Scientist: The target is the oxygen regulatory protein NreC from Bacteroidota: MIRVLIADDHNVFVEGIESLISGSEDIEVRERCYTVESVMERLSNAEMDVVLLDISFPQIEAGLGLCEYITQTYPTVKVIALTMHDDASLIKRVVKKGAKGYLLKNTTKVELLQAIRAVYQEKQYFNETITHILLNDEPQSRKSAAGVALKPKLTPRESEVLALIAQGLTTQQMAAQMFVSAKAVEFHRSSLLMKFGVPNTALLIKTAMELHLIA

The starting design is a 93-residue minibinder: SRLLRRQARFILVVAEQLSRTMRVIREMVGDDAELFDDLDDTFDRMVSIFSKENLPSDVSDEEFFSDFFDVLNDFLYDFFAYHGLPEVFEALQ

Predicted structure:
Amino acid sequence: MIRVLIADDHNVFVEGIESLISGSEDIEVRERCYTVESVMERLSNAEMDVVLLDISFPQIEAGLGLCEYITQTYPTVKVIALTMHDDASLIKRVVKKGAKGYLLKNTTKVELLQAIRAVYQEKQYFNETITHILLNDEPQSRKSAAGVALKPKLTPRESEVLALIAQGLTTQQMAAQMFVSAKAVEFHRSSLLMKFGVPNTALLIKTAMELHLIA
Amino acid sequence: SRLLRRQARFILVVAEQLSRTMRVIREMVGDDAELFDDLDDTFDRMVSIFSKENLPSDVSDEEFFSDFFDVLNDFLYDFFAYHGLPEVFEALQ
């Protein structure tokens, strides 16, 4: 029995989806949630297999944020995003946030049940256009064809943090000197680690020295 | 619980700030997909730091959001300085 949570702030749509599912023998709607808070409460208290998530819930950025929260917090839960229209840029963001399926809100019963079963079986459910977009979405870092490591481009704050790390300052000392919070210093350190492709500060310093970004 | 409710509110606050920033960019700069992608990526990293390093039981909701807005302000300054758009940061103030 596949356990489904529906997350959408429109009662009539939720009732419509529940009605489409109610005739199946292998899929059950366990929860209906109309707010971000209620989704999080239900998932913390009960096991779900699939979440049908309205991406506009209550607005696109919130729906995407909730999608990412669910996929990071509950890795066994599969998210199927629902939307009113196909939009390649929105679809790419949905996939980036960890969704395993994508459906239009005017979907058929057959397609809805197929999508739920597919993601439950650890597959993805996207149409041909979405699949083509996903296959062509390659990182820009692969453009370095010469085999020579490129120097990362640093923001003003990242350059400042890198220099202070090289001088041996603590996070609190850097924060005081930069007139920012310790958490802001950590944010910039995290950006440096990502840009240099290194897991820690010791390797950050070593790599930055090899690239002649510090002495 | 209080911590769960704070996290739900945080998702909504982050969404509001990202939406507001994107709106100001559209008004002053126009639609720039690369800029929006960069903004989205850095918001995600900021959220990760606040999820990882918070002291949920010891930190009040007021202090938590005050810390978030401090980091957000510094990030927006740095982001728009990097992209040569300091006027967008000023408009967000």
């Amino acid at each position: 029995m596949i356990r489904v949570l529906i997350a959408d702030d429109h009662n009539v749509f939720v009732e419509g989806i529940e009605s489409l599912i109610s005739g199946s023998e292998d899929i059950e709607v366990r929860e209906r949630c109309y707010t971000v808070e209620s989704v999080m409460e239900r998932l913390s208290n009960a096991e779900m297999d699939v979440v049908l998530l309205d991406i506009s819930f209550p607005q696109i950025e919130a729906g995407l944020g909730l999608c990412e929260y669910i996929t990071q917090t509950y890795p066994t839960v599969k998210v199927i995003a629902l939307t009113m229209h196909d939009d390649a840029s929105l679809i790419k963001r949905v996939v980036k946030k960890g969704a395993k399926g994508y459906l239009l809100k005017n979907t058929t019963k057959v397609e809805l049940l197929q999508a739920i079963r597919a993601v439950y079986q650890e597959k993805q459910y996207f149409n041909e256009t979405i699949t083509h977009i996903l296959l062509n979405d390659e990182p820009q870092s692969r453009k370095s064809a010469a085999g020579v490591a490129l120097k990362p481009k640093l923001t003003p704050r990242e350059s400042e943090v890198l220099a202070l790390i090289a001088q041996g300052l603590t996070t609190q000392q850097m924060a005081a000197q930069m007139f920012v919070s310790a958490k802001a210093v950590e944010f910039h350190r995290s950006s440096l680690l990502m840009k240099f492709g290194v897991p820690n500060t010791a390797l950050l310093i070593k790599t930055a020295m090899e690239l002649h970004l510090i002495a | 619980s209080r911590l769960l409710r704070r996290q739900a509110r945080f998702i909504l606050v982050v969404a509001e700030q990202l939406s507001r920033t994107m709106r100001v960019i559209r008004e002053m700069v126009g639609d720039d997909a690369e800029l929006f992608d960069d903004l989205d990526d850095t918001f995600d990293r900021m959220v990760s730091i606040f999820s990882k390093e918070n002291l949920p039981s010891d930190v009040s909701d007021e202090e938590f959001f005050s810390d978030f807005f401090d980091v957000l302000n510094d990030f927006l300054y740095d982001f728009f300085a990097y992209h040569g758009l300091p006027e967008v940061f000023e408009a967000l103030q």

Where does it sit?

Colleague: Helix 1 lies along the target's Met40, Glu61 and Tyr69, helix 2 passes its Arg93 and Phe187, and helix 3 reaches its Arg157 and His188. Every structure and outcome here is computed, not measured.

Scientist: Does binding get better or worse with aspartate 40 to glutamine, arginine 45 to alanine, isoleucine 49 to arginine and valine 71 to proline?

Colleague: Far worse, by prediction. Position 40 loses its salt bridge to the target's Arg93, 45 leaves Met194, and 49 and 71 leave Phe187. Proline may also disrupt helix 3, but the causes are inseparable.

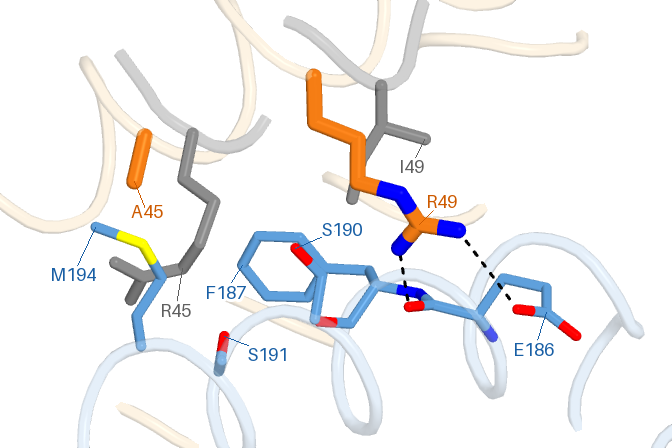
Isoleucine 49 to arginine and arginine 45 to alanine near Phe187 and Met194, with old side chains gray, new ones orange and target residues blue. Each close-up shows one of several predicted models, with close polar atoms joined by dashes; the text follows the consensus of the predictions, so the two can differ.

Scientist: Do arginine 5 to lysine, alanine 8 to aspartate, glutamate 16 to glutamine and aspartate 44 to alanine reduce the hold?

Colleague: Yes, the predicted hold is greatly reduced, with no reliable placement. Possibly Asp8 is repelled by the target's Glu37, which Ala8 touches; Ala44 also cannot pair with the target's Lys97.

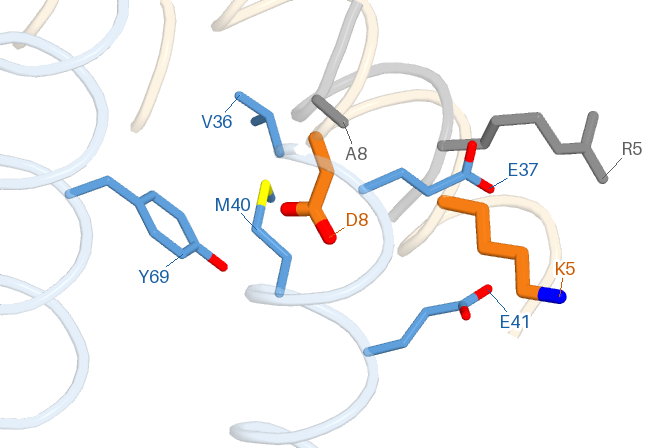
Alanine 8 to aspartate and arginine 5 to lysine, overlaid on the earlier pose near the target's Glu37 and Met40.

Scientist: How would aspartate 78 to valine fare?

Colleague: Likely far worse, with no dependable pose. On helix 3, Asp78 hydrogen-bonds to the target's Thr155 and Arg157 backbone, which valine's side chain cannot do.

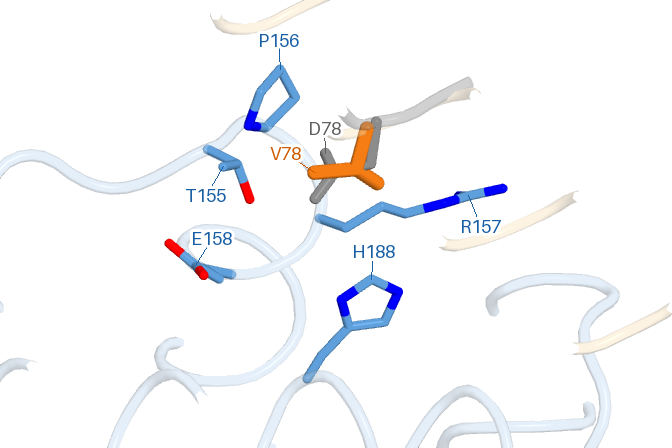
Aspartate 78 to valine, overlaid on the earlier pose near the target's Thr155 and Arg157.

Scientist: Is binding better or worse with leucine 18 to isoleucine?

Colleague: Better, most likely, making this the best design so far. Both helix 1 side chains rest against the target's Glu61, so the contacts don't explain the gain.

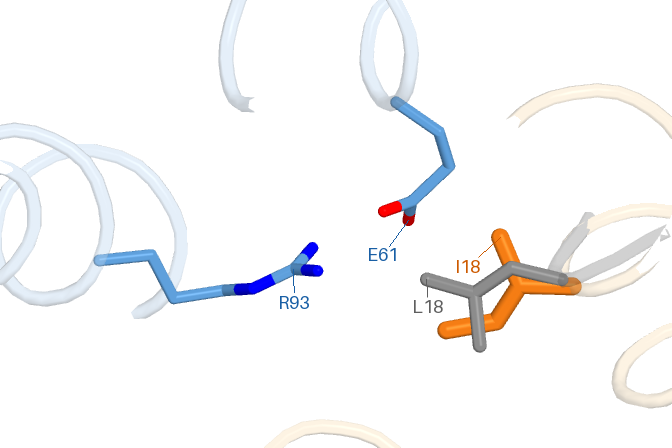
Leucine 18 to isoleucine beside the target's Glu61 and Arg93.

Scientist: Do methionine 46 to phenylalanine and aspartate 70 to alanine loosen the hold?

Colleague: Yes, in the prediction. Phe46 still meets the target's Phe187, while Ala70 loses contact with Ser181. Either the stiffer ring or that loss could be responsible.

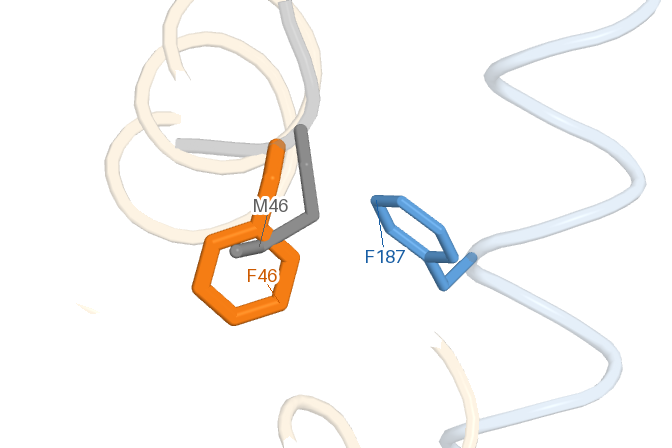
Methionine 46 to phenylalanine beside the target's Phe187.

Scientist: How would glutamine 7 to arginine, serine 19 to alanine, methionine 22 to leucine and alanine 81 to isoleucine compare?

Colleague: Likely far worse, without a credible pose. Ala19 cannot keep serine's hydrogen bond to the target's Gln59, and Arg7 brings charge to a spot against its Met40 and Tyr69. Either might hurt.

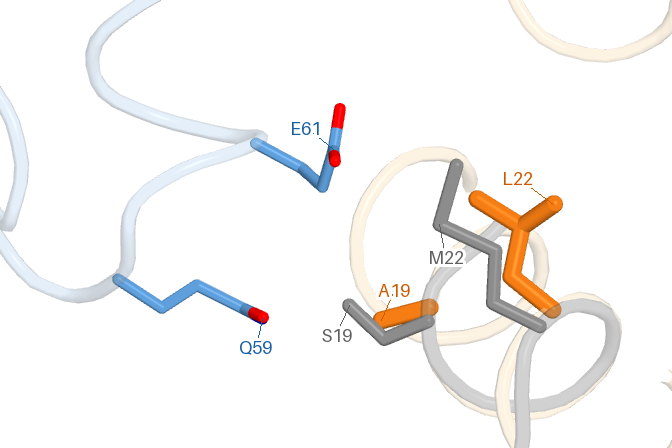
Serine 19 to alanine and methionine 22 to leucine, overlaid on the earlier pose near the target's Gln59 and Glu61.

Scientist: Does glutamate 53 to asparagine improve or worsen binding?

Colleague: It most likely worsens it greatly. Glu53 only grazes the target's Ser190, and Asn53 makes no lasting contact. The binder's Asp41 also loses its salt bridge to Lys96, but the size of the drop is unexplained.

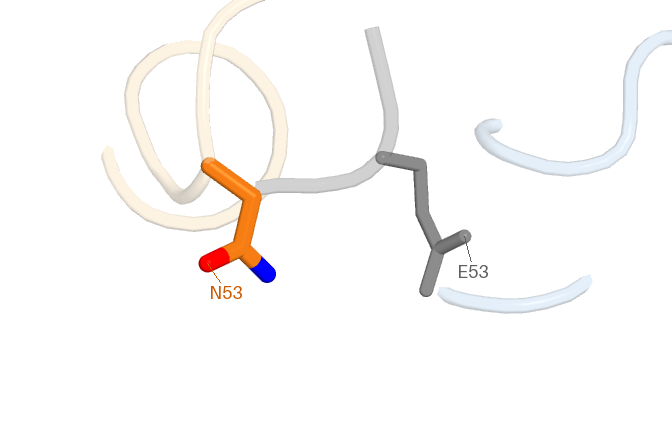
Glutamate 53 to asparagine, with the old binder overlaid on the new pose and no target residue close enough to draw.

Scientist: Do leucine 4 to phenylalanine and tyrosine 77 to valine weaken the hold?

Colleague: Yes, the modelled hold is far weaker. Phe4 keeps the target's Met40 and adds Ser44, but Val77 loses Arg157. Tyrosine's ring may suit arginine's flat, charged end, though this trial doesn't isolate it.

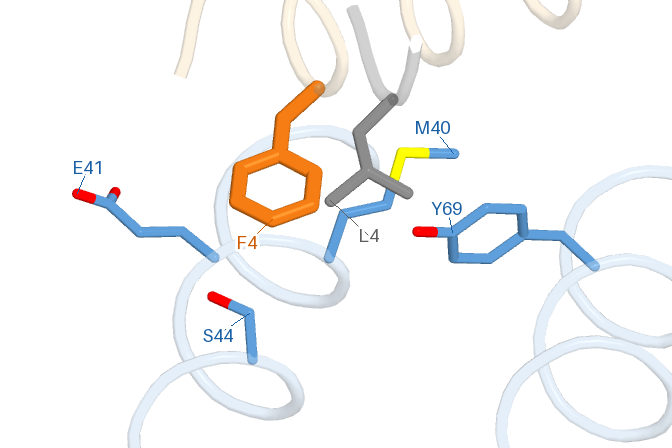
Leucine 4 to phenylalanine near the target's Met40 and Ser44.

Scientist: How would aspartate 78 to leucine fare?

Colleague: Likely far worse, with no trustworthy pose. Like valine, leucine cannot hydrogen-bond through its side chain to the target's Thr155 or Arg157, suggesting this position needs polarity.

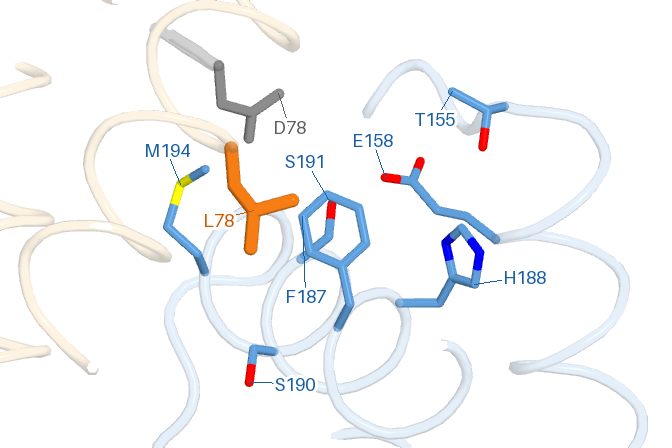
Aspartate 78 to leucine near the target's Thr155 and His188.

Scientist: Is binding better or worse with arginine 5 to lysine, alanine 15 to glycine, glutamate 16 to methionine and methionine 22 to arginine?

Colleague: Most likely neither, so they aren't kept. Lys5 still touches the target's Glu37, and Met16 brushes Gln59. Gly15 trades packing for a backbone hydrogen bond to Gln59, while Arg22 pairs with Glu61 but nears the positive Arg93. Gains and losses may cancel.

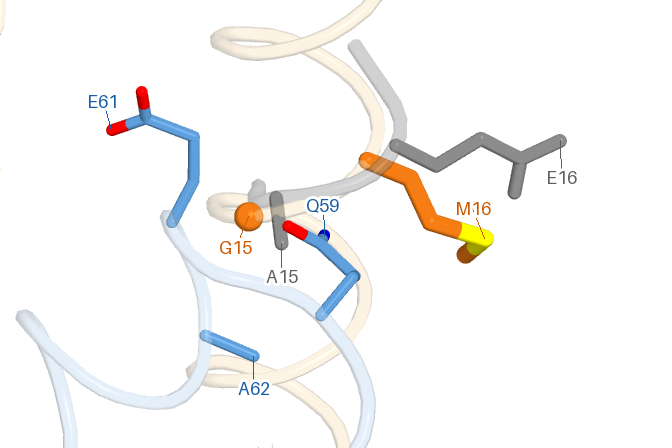
Alanine 15 to glycine and glutamate 16 to methionine near the target's Gln59, Glu61 and Ala62.

Scientist: Do aspartate 74 to glutamine and tyrosine 77 to glutamine reduce the hold?

Colleague: Yes, sharply, by prediction, and the binder shifts. Asp74 forms a salt bridge with the target's Arg157 and a hydrogen bond with His188, while Tyr77 lies against Arg157. Neither glutamine keeps a stable contact.

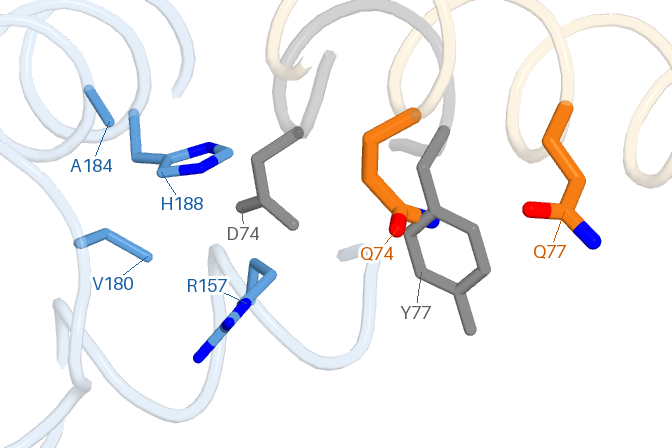
Aspartate 74 to glutamine and tyrosine 77 to glutamine near the target's Arg157 and His188.

Scientist: How would aspartate 74 to leucine compare?

Colleague: Likely far worse. Leucine merely skims the target's Arg157 and His188. Losing aspartate is costly even with Tyr77 intact, so its charge and hydrogen bonding probably matter.

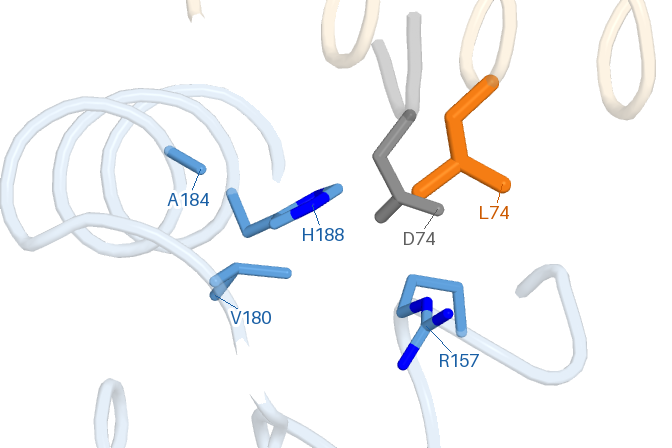
Aspartate 74 to leucine near the target's Arg157 and His188.

Scientist: Does binding get better or worse with glutamine 7 to methionine, threonine 42 to serine, arginine 45 to glutamine and serine 48 to arginine?

Colleague: Better, most likely, and all four join the best design so far. Met7 keeps the target's Met40 and Tyr69, plausible partners for a nonpolar chain. Gln45 keeps Met194, and position 42 stays off the interface. Arg48 reaches Glu68 for a salt bridge that serine lacks. No single mutation can be credited.

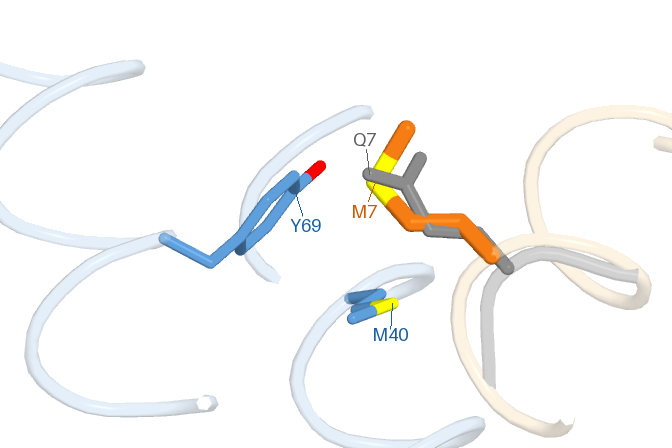
Glutamine 7 to methionine beside the target's Met40 and Tyr69.

Scientist: Do glutamate 16 to aspartate, methionine 46 to valine, arginine 48 to glycine and tyrosine 82 to tryptophan loosen the hold?

Colleague: Yes, the expected hold is reduced. Asp16 stays marginal, Val46 keeps the target's Phe187, and Trp82 exchanges Pro156 for Lys153 and Leu154. Gly48 forfeits the Glu68 salt bridge and may destabilize helix 2, making it a plausible contributor.

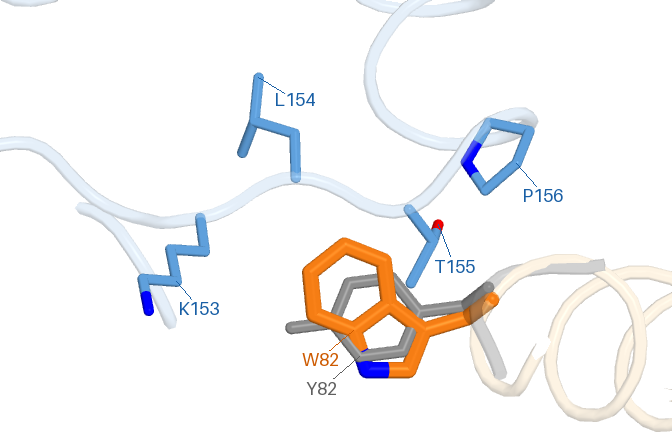
Tyrosine 82 to tryptophan near the target's Lys153, Leu154, Thr155 and Pro156.

Scientist: How would methionine 22 to arginine fare alone?

Colleague: Likely worse than the best design so far. Methionine scarcely meets the target's Glu61 and Arg93; arginine pairs with the former but may repel the latter. The binder's Ile49 also loses Ser191 and Met194.

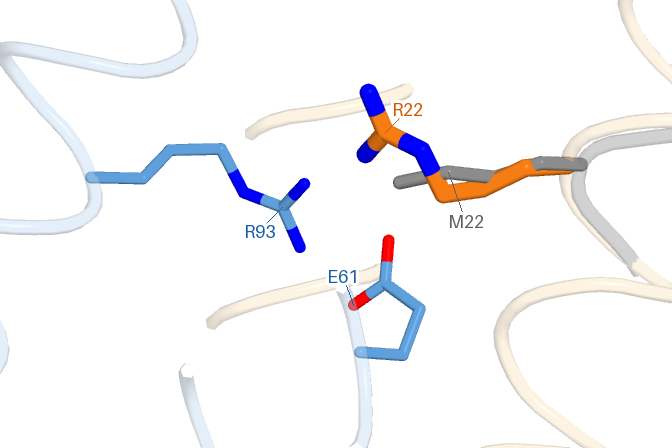
Methionine 22 to arginine near the target's Glu61 and Arg93.

Scientist: Is binding better or worse with methionine 22 to arginine plus aspartate 40 to asparagine?

Colleague: Better, most likely, and both are carried forward. Arg22 again pairs with the target's Glu61 and remains near Arg93. Asn40 replaces aspartate's salt bridge to Arg93 with a hydrogen bond. Comparison with the previous trial shows asparagine helps alongside Arg22, perhaps because a neutral amide suits these mixed charges. It is untested alone.

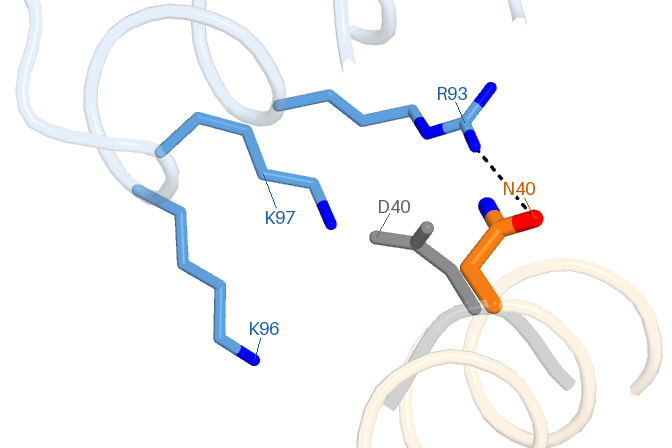
Aspartate 40 to asparagine near the target's Arg93, Lys96 and Lys97.

Scientist: Do alanine 8 to arginine, isoleucine 11 to leucine, leucine 12 to phenylalanine and alanine 15 to tyrosine reduce the hold?

Colleague: Yes, the predicted hold is far weaker, and the pose changes. These helix 1 positions leave the target's Met40, Pro58 and Ala62 for a patch around Asp86 and Asn106. The added bulk probably doesn't fit the original surface.

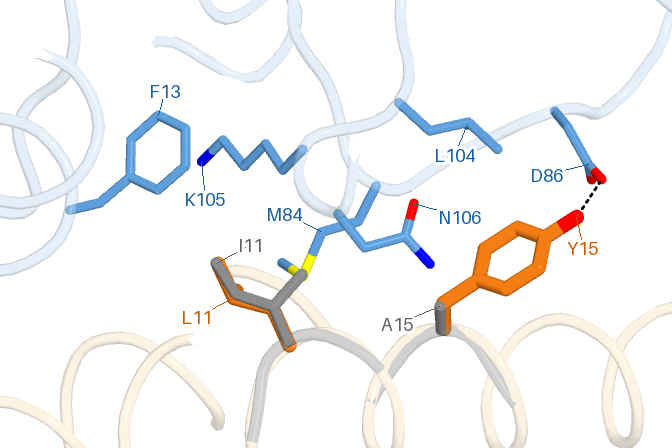
Isoleucine 11 to leucine and alanine 15 to tyrosine near the target's Phe13, Asp86 and Asn106, with the old binder overlaid on the new pose.

Scientist: Which design is best overall?

Colleague: The one carrying Met7, Ile18, Arg22, Asn40, Ser42, Gln45 and Arg48, predicted to be far better than the start, with a confident interface: SRLLRRMARFILVVAEQISRTRRVIREMVGDDAELFDDLNDSFDQMVRIFSKENLPSDVSDEEFFSDFFDVLNDFLYDFFAYHGLPEVFEALQ

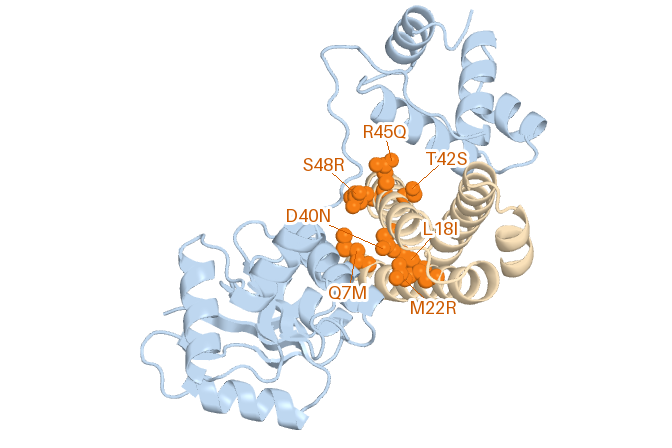
The final complex, with target pale blue, binder pale orange and changed side chains as orange spheres.

Scientist: What does this target want from a binder?

Colleague: Most clearly, the predictions favor aspartates at binder positions 74 and 78, facing the target's Thr155, Arg157 and His188. Single mutations also support Ile18 and Glu53, for unclear reasons, and Asn40 when Arg22 is present.

Combined mutations suggest, less firmly, small residues at 8 and 15, nonpolar ones at 7 and 11 against the target's Met40 and Tyr69, and nonpolar ones at 46, 49 and 71 around its Phe187. They also point to Arg48 facing the target's Glu68 and Tyr77 against its Arg157.

The predictions argue against hydrophobic replacements for Asp74 or Asp78, Arg22 on its own, and crowding helix 1's binding face.